# Shaping a minibinder against an adenine DNA glycosylase

A site that mixes oily and charged groups poses an awkward chemical problem: a binder must cover the nonpolar patches while finding partners for any polar atoms it shuts away from water. The target here, an adenine DNA glycosylase from Actinomycetes, presents such a mixture across several helices and their adjoining loops. Nothing below is measured in a lab; structures and outcomes alike are computed.

Target sequence: MLRAWGKLGYPRRAKRLHECATVIARDHNDVVPDDIEILVTLPGVGSYTARAVACFAYRQRVPVVDTNVRRVVARAVHGRADAGAPSVPRDHADVLALLPHRETAPEFSVALMELGATVCTARTPRCGLCPLDWCAWRHAGYPPSDGPPRRGQAYTGTDRQVRGRLLDVLRAAEFPVTRAELDVAWLTDTAQRDRALESLLADALVTRTVDGRFALPGEGF

Starting binder, 66 residues: MDEDEDEFEDDEVEEKAKEFLKIAKEIIKKSPSEEGKEFLRIMVFLDLRAFFQGFTFSEFERLLRR

Each step makes one or two changes to the template, the best design so far, and compares the result with it. Changes always refer to binder residues.

## Step 1: Ile23Glu + Leu46Pro

Ile23, in the binder's first helix, grazes target Tyr10 and Ala14. Leu46, in its second, rests against target Tyr48, Thr49 and Ala52. I'd call this pair a heavy loser for predicted binding.

No reliable complex emerges, so new contacts cannot be read. Proline lacks the backbone NH a helix needs and may distort this one, though the added charge could also contribute.

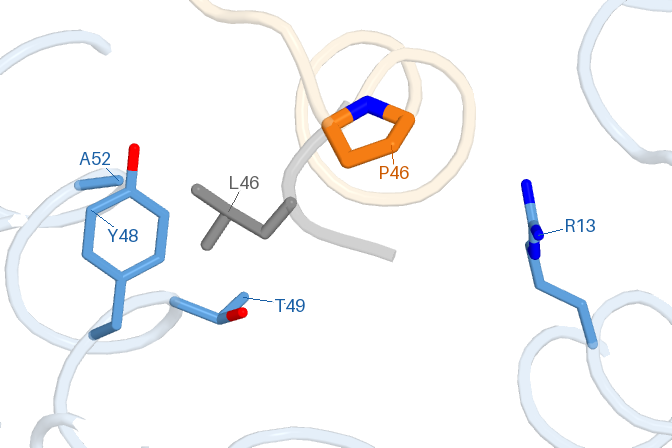
Leu46Pro beside target Tyr48, Thr49 and Ala52, with the old side chain gray, the new one orange and target residues blue. Each close-up shows one of several predicted models, with close polar atoms joined by dashes; a bond that most other predictions lack is treated as absent in the text.

## Step 2: Ala24Leu + Glu35Met

Ala24, in the first helix, brushes target Leu17. Glu35, in the second, lies against target Val32 and hydrogen-bonds to its backbone. Adding these changes should make binding weaker.

The binder's placement becomes uncertain. Leucine may crowd a small space, and methionine cannot reproduce glutamate's hydrogen bond, but the two effects cannot be separated.

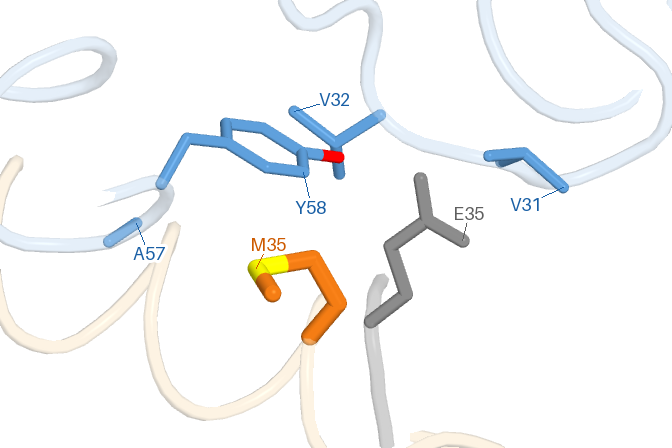
Glu35Met near target Val31, Val32, Ala57 and Tyr58.

## Step 3: Asp2Asn + Ile42Ala

Asp2, in the N-terminal loop, has no steady target partner. Ile42, in the second helix, nestles among target Ala52, Val53, Phe56 and Ala57. Checked in silico, the pair looks like a major downgrade.

Again there is no trustworthy complex. The likelier culprit is alanine, whose methyl group would leave much of that hydrophobic patch uncovered, although it is not tested alone.

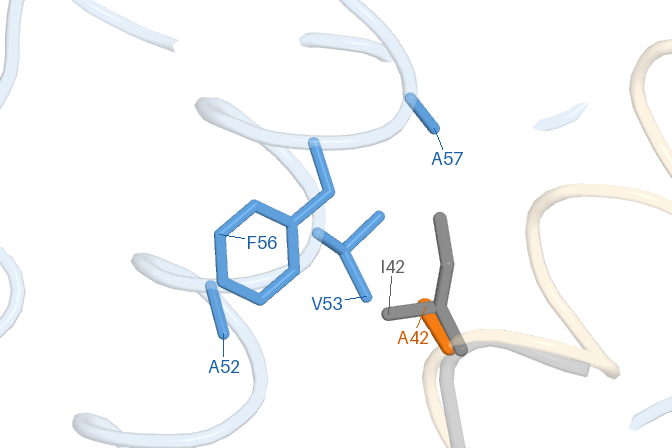
Ile42Ala with target Ala52, Val53, Phe56 and Ala57.

## Step 4: Phe8Gln + Phe51Glu

Phe8 is a loop residue without lasting target contact, while Phe51, in the second helix, leans on target Leu8 and Arg13. With these changes, the modelled interaction is essentially undisturbed in strength.

Gln8 stays free, Glu51 only skims target Arg13, and binder Ile42 loses target Ala52. The aromatic ring at 51 seems dispensable in this setting. The template stays.

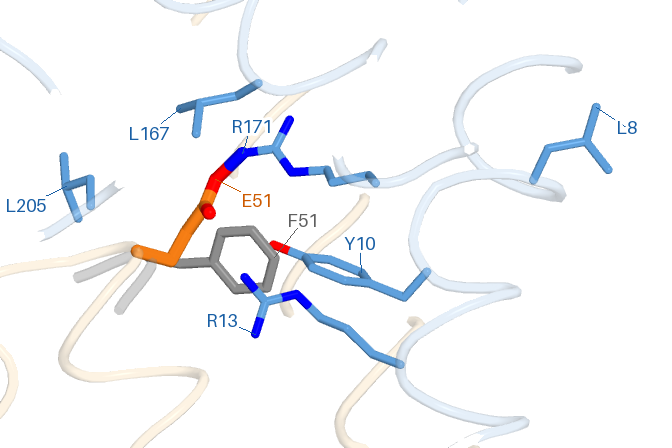
Phe51Glu near target Leu8, Tyr10 and Arg13.

## Step 5: Glu7Val

Glu7 sits in the acidic N-terminal loop and holds no steady target contact. The predicted affinity shows a decline from the template.

Val7 finds no partner either, yet the binder settles differently. The contacts do not explain this loss.

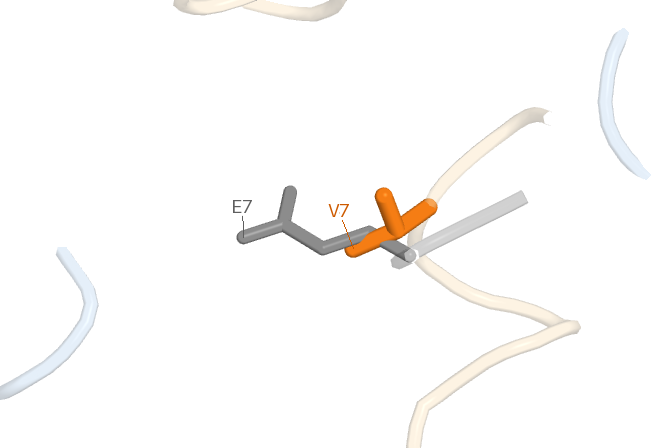
Glu7Val, with the old binder laid onto the new pose and no target residue close enough to draw.

## Step 6: Phe20Tyr

Phe20, in the first helix, lies against target Tyr10, Arg13 and Ala14. The binder bearing Phe20Tyr is predicted to engage the target more tightly than the template does.

Tyrosine keeps the same neighbors. Its hydroxyl may suit these partly polar surroundings, although no new hydrogen bond appears. Tyr20 joins the template.

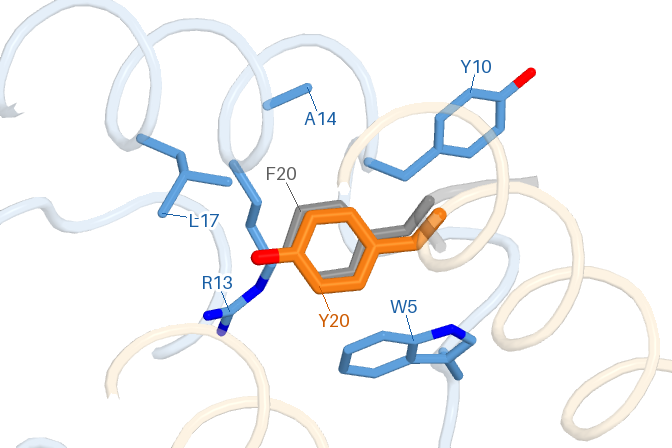
Phe20Tyr with target Tyr10, Arg13 and Ala14.

## Step 7: Phe39Arg

Phe39, in the second helix, fills a pocket lined by target Cys20, Ile24, Val32, Leu42 and Val53. I'd call Phe39Arg a severe loser for computed binding.

The prediction yields no dependable arrangement. Arginine would probably have to give up water around its charged tip, with no acidic partner in that lining to compensate.

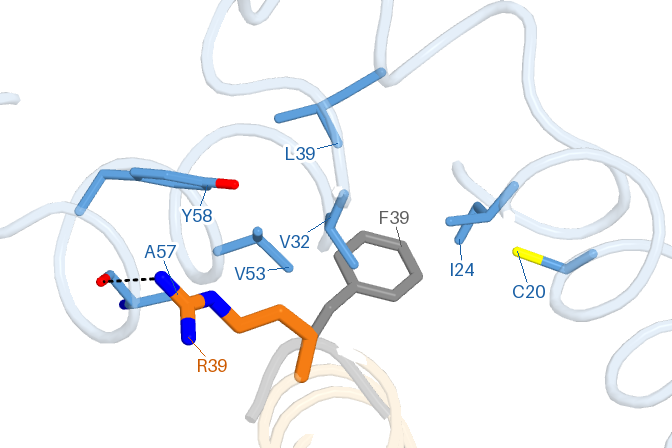
Phe39Arg among target Cys20, Ile24, Val32 and Val53.

## Step 8: Phe51Glu + Thr56Lys

In the current template, Phe51 touches target Trp5, Arg13 and Leu216. Thr56, in a loop, grazes target Glu114 and Thr118. Adding this pair is expected to weaken binding.

Glu51 forms a salt bridge with target Arg13, and Lys56 meets target Thr118. The binder moves, gaining some contacts while its Ala50 leaves target Pro217. Glu51 was tolerated in step 4, so the lysine or the altered template may account for the difference. A new salt bridge does not guarantee a net gain.

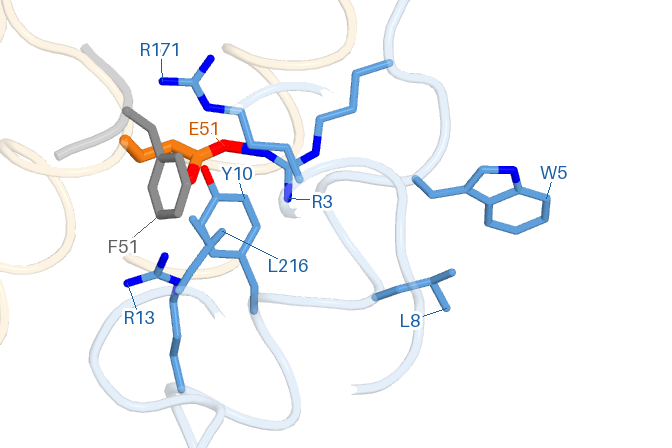
Phe51Glu near target Trp5, Arg13 and Leu216.

## Step 9: Asp4Asn + Glu9Ile

Both positions lie in the N-terminal loop, where Asp4 has no steady partner and Glu9 brushes target Leu2. Checked in silico, this looks like a wash.

Neither replacement holds on to the target, which probably explains why losing these charges matters little. The template is unchanged.

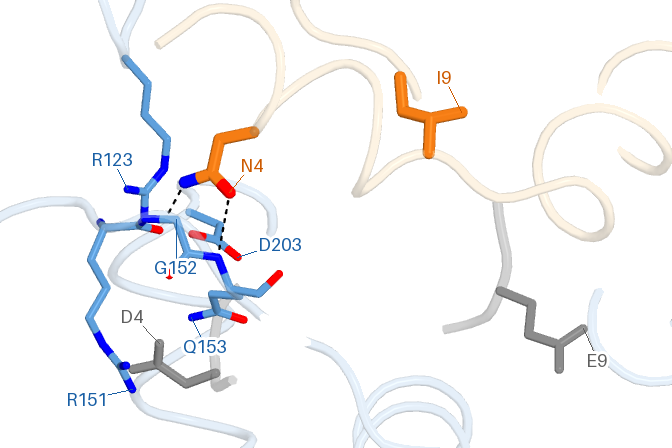
Asp4Asn + Glu9Ile near target Arg123, Arg151 and Gln153, with the old binder laid onto the new pose.

## Step 10: Lys16Glu + Phe39Val

Lys16, in the first helix, touches target Trp5 and Gly6, and Phe39 occupies the pocket seen in step 7. Due to this pair, the predicted interaction is reinforced.

Glu16 hydrogen-bonds to the target backbone from Lys7 through Tyr10, plausibly because a carboxylate can accept bonds from backbone NH groups and lysine's amine cannot. Val39 keeps target Ile24, Val32 and Val53, suggesting that a smaller side chain can serve if it is nonpolar. As the binder resettles, its Leu40 reaches target Cys20, and its Glu35 loses hydrogen bonds to target Val32 and Tyr58. Both changes enter the template, with the credit undivided.

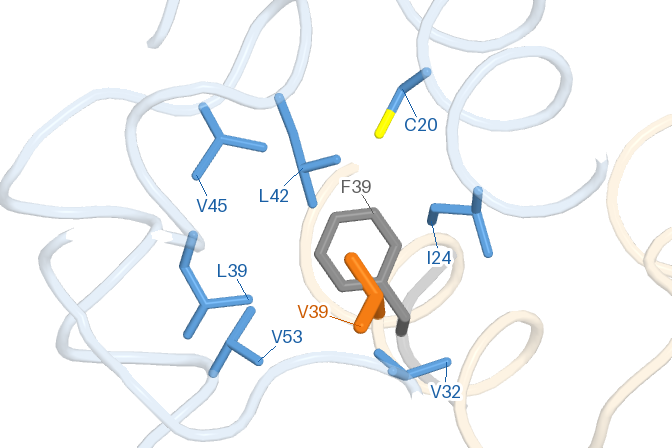
Phe39Val among target Ile24, Val32 and Val53.

## Step 11: Leu40Met

Leu40, in the second helix, sits against target Leu17, Cys20 and Ala21. The computed affinity falls below the template's.

Met40 keeps target Leu17 and Ala21 but loses Cys20, and binder Ala50 and Phe51 let go of target Pro217 and Arg13, respectively. Both side chains are hydrophobic, so leucine's branched shape probably fits better.

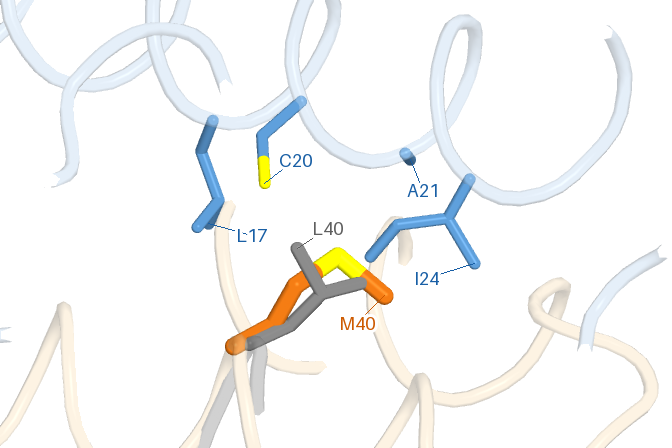
Leu40Met with target Leu17, Cys20 and Ala21.

## Step 12: Met43Ile + Gln53Pro

Met43, in the second helix, contacts target Leu17, Cys20, Gly44 and Val45. Gln53, in a loop, skims target Ala117. The binder bearing both changes is predicted to hold about as tightly as the template.

Ile43 retains target Leu17 and Val45, while Pro53 still skims Ala117. The shorter hydrophobic side chain seems adequate here, and proline is often easier to accommodate in a loop than in a helix. Neither is kept.

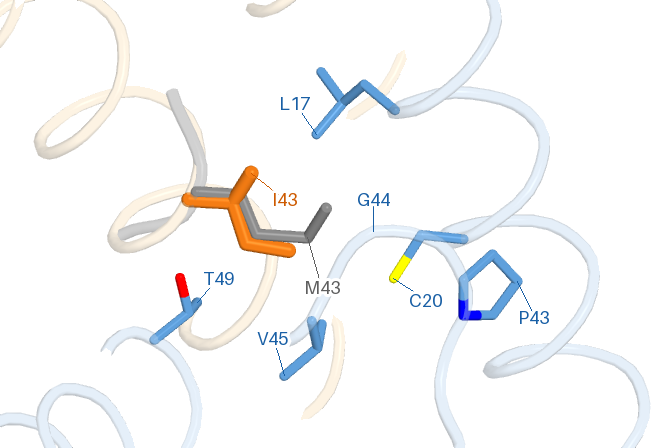
Met43Ile near target Leu17, Cys20, Gly44 and Val45.

## Step 13: Glu5Asp

Glu5, in the N-terminal loop, rests against target Arg160. I'd call Glu5Asp neutral for predicted binding.

The shorter acid has no steady partner, suggesting that the contact with target Arg160 contributes little. Glu5 remains.

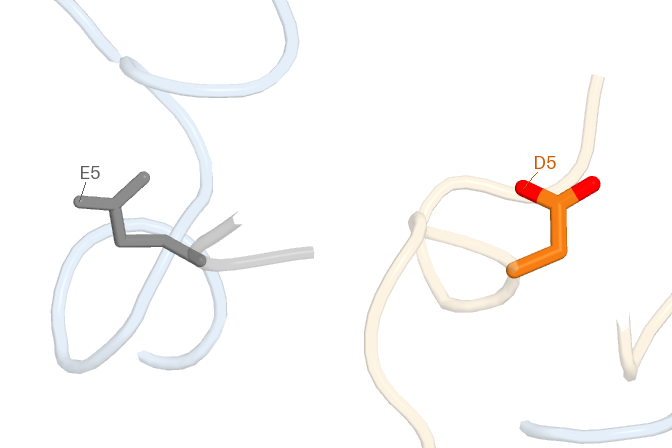
Glu5Asp, with the old binder laid onto the new pose and no target residue near enough to show.

## Step 14: Glu5Phe + Leu40Glu

Glu5 again starts beside target Arg160, and Leu40 against target Leu17, Cys20 and Ala21. Adding this pair should make binding much weaker in the model.

Phe5 finds no lasting contact, and Glu40 loses target Cys20. The binder is displaced, and its Ile42 parts from target Phe56, among other losses. Since losing target Arg160 was harmless in step 13, a charge on the nonpolar patch at 40 is the likelier cause, though Phe5 may contribute.

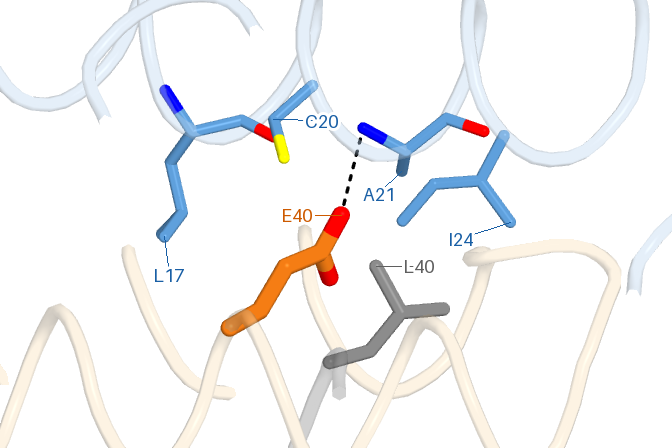
Leu40Glu facing target Leu17, Cys20, Ala21 and Ile24.

## Step 15: Met43Tyr + Leu46Met

Met43 meets target Leu17, Cys20, Gly44 and Val45. One helical turn along, Leu46 covers target Tyr48, Thr49 and Ala52. Checked in silico, the pair looks like an upgrade.

Tyr43 keeps methionine's partners and adds target Thr49, which Met46 gives up while retaining Tyr48 and Ala52. The larger ring and its flexible neighbor may share the space better, though neither is tested alone. The binder adjusts, bringing its Leu40 onto target Ile24 and restoring its Glu35 hydrogen bond to target Tyr58, while some other contacts lapse. Both changes carry forward.

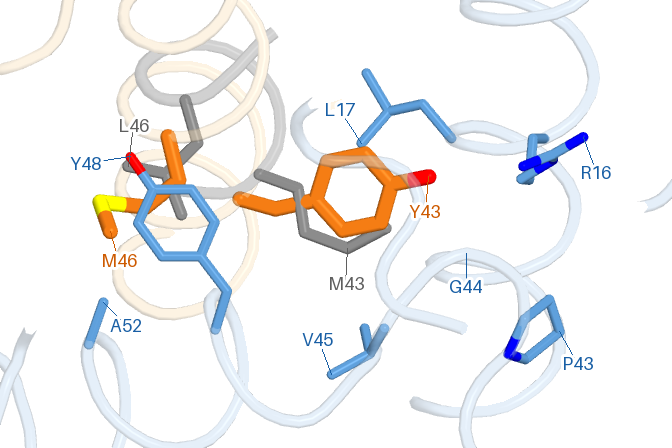
Met43Tyr + Leu46Met with target Leu17, Gly44, Val45, Tyr48 and Ala52.

## Step 16: Gln53Pro + Ser58Arg

Gln53 now lies against target Thr67 and makes a backbone hydrogen bond to target Asn68. Ser58, in the third helix, grazes target Glu114. Due to these changes, the modelled interaction is strengthened.

Both replacements keep the same contacts, with no salt bridge from Arg58. The binder repositions: its Val13 meets target Lys7 and its Glu16 bonds to the backbone of target Lys7 and Leu8, while its Phe51 leaves target Arg13. Proline may stiffen the loop usefully, but it brought no net gain in step 12, so the cause remains uncertain. Both join the template.

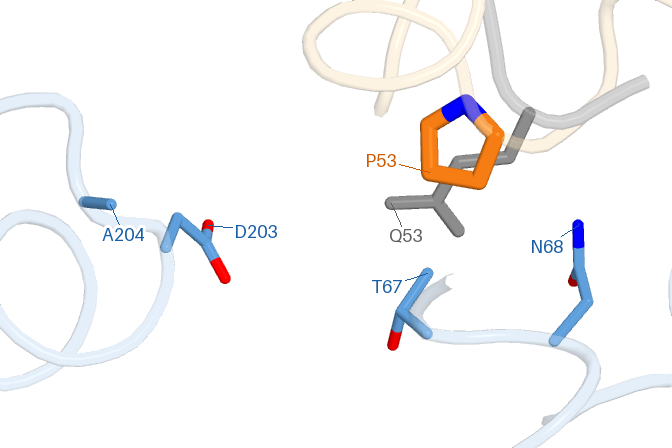
Gln53Pro beside target Thr67 and Asn68.

## Step 17: Tyr43Ile + Arg49Lys

Tyr43 spans target Leu17, Cys20, Gly44, Val45 and Thr49. Arg49, also in the second helix, forms salt bridges with target Asp66 and Glu114, and lies against target Met113 while hydrogen-bonding to its backbone. The predicted affinity declines from the template's.

Ile43 loses target Cys20 and Gly44. Lys49 keeps the bridge to target Asp66 but loses the Glu114 bridge and the backbone bond. Arginine's broad guanidinium group probably serves several partners better than lysine's amine can, though the smaller side chain at 43 may share the blame.

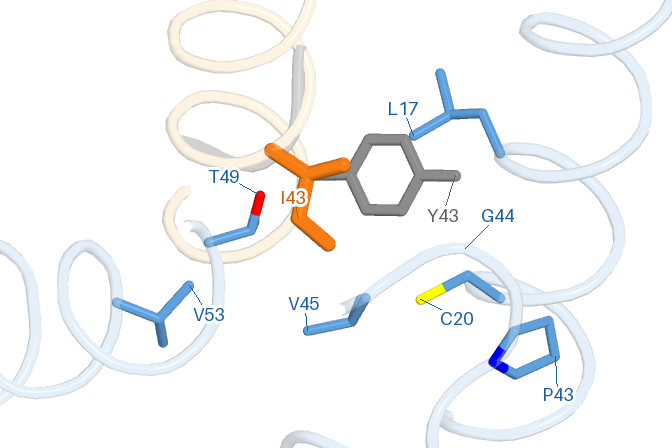
Tyr43Ile near target Leu17, Cys20, Gly44, Val45 and Thr49.

## Step 18: Gly36Val

Gly36, in the second helix, makes only glancing contact with target Ile24 and Val32. The binder bearing Gly36Val is expected to engage the target about as tightly as the template does.

Val36 settles against target Ile24 and Asp30. The binder shifts, and its Val39 gains target Tyr58 while its Leu40 loses target Ile24, so the gains and losses may cancel. Gly36 stays.

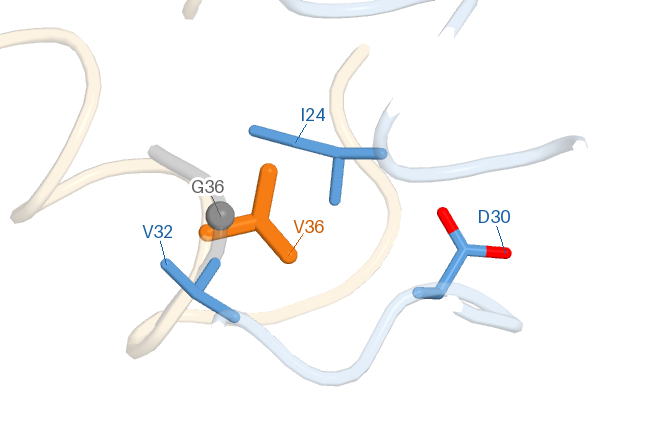
Gly36Val with target Ile24, Asp30 and Val32.

## What this target wants from a binder

The best design comes from step 16 and carries Lys16Glu + Phe20Tyr + Phe39Val + Met43Tyr + Leu46Met + Gln53Pro + Ser58Arg. Its modelled interface is confident, and its predicted binding is far better than the starting binder's.

Final sequence: MDEDEDEFEDDEVEEEAKEYLKIAKEIIKKSPSEEGKEVLRIYVFMDLRAFFPGFTFREFERLLRR

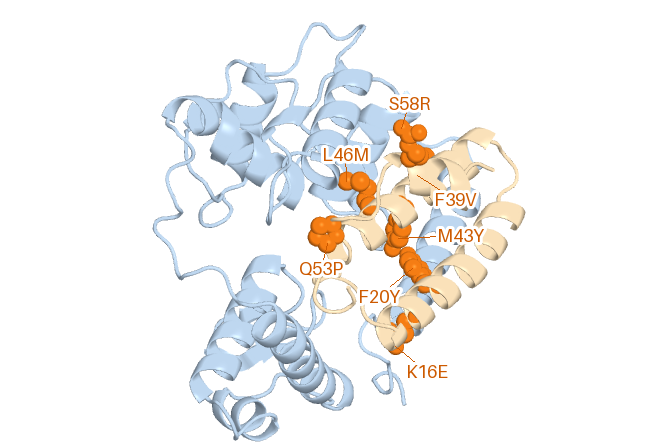
The final complex, with the target pale blue, the binder pale orange and side chains that differ from the start as orange spheres.

The predictions favor a largely hydrophobic face on the binder's second helix. Valine serves at 39, against target Ile24, Val32 and Val53, and branched leucine is preferred at 40, against target Leu17, Cys20 and Ala21. Ile42 covers the patch around target Phe56, while Tyr43 and Met46 together span the surface from target Leu17 to Tyr48.

Around that core, they favor well-placed polar groups: an acid at 16 for the backbone of the target's Gly6 to Gly9 loop, tyrosine at 20 beside target Tyr10 and Arg13, and arginine at 49 for target Asp66 and Glu114. Pro53 and Arg58 are favored as a pair. The binder's Asp47 salt bridge to target Arg13 and Phe57 contact with target Phe56 persist from the start but are untested.

The predictions argue against charge at 39 or 40, methionine at 40, a small side chain at 42, proline at helical position 46 and lysine at 49, though several of these warnings rest on paired changes. The N-terminal loop offers no computed gain, and valine at 7 shows that even a position without steady contacts can carry a cost.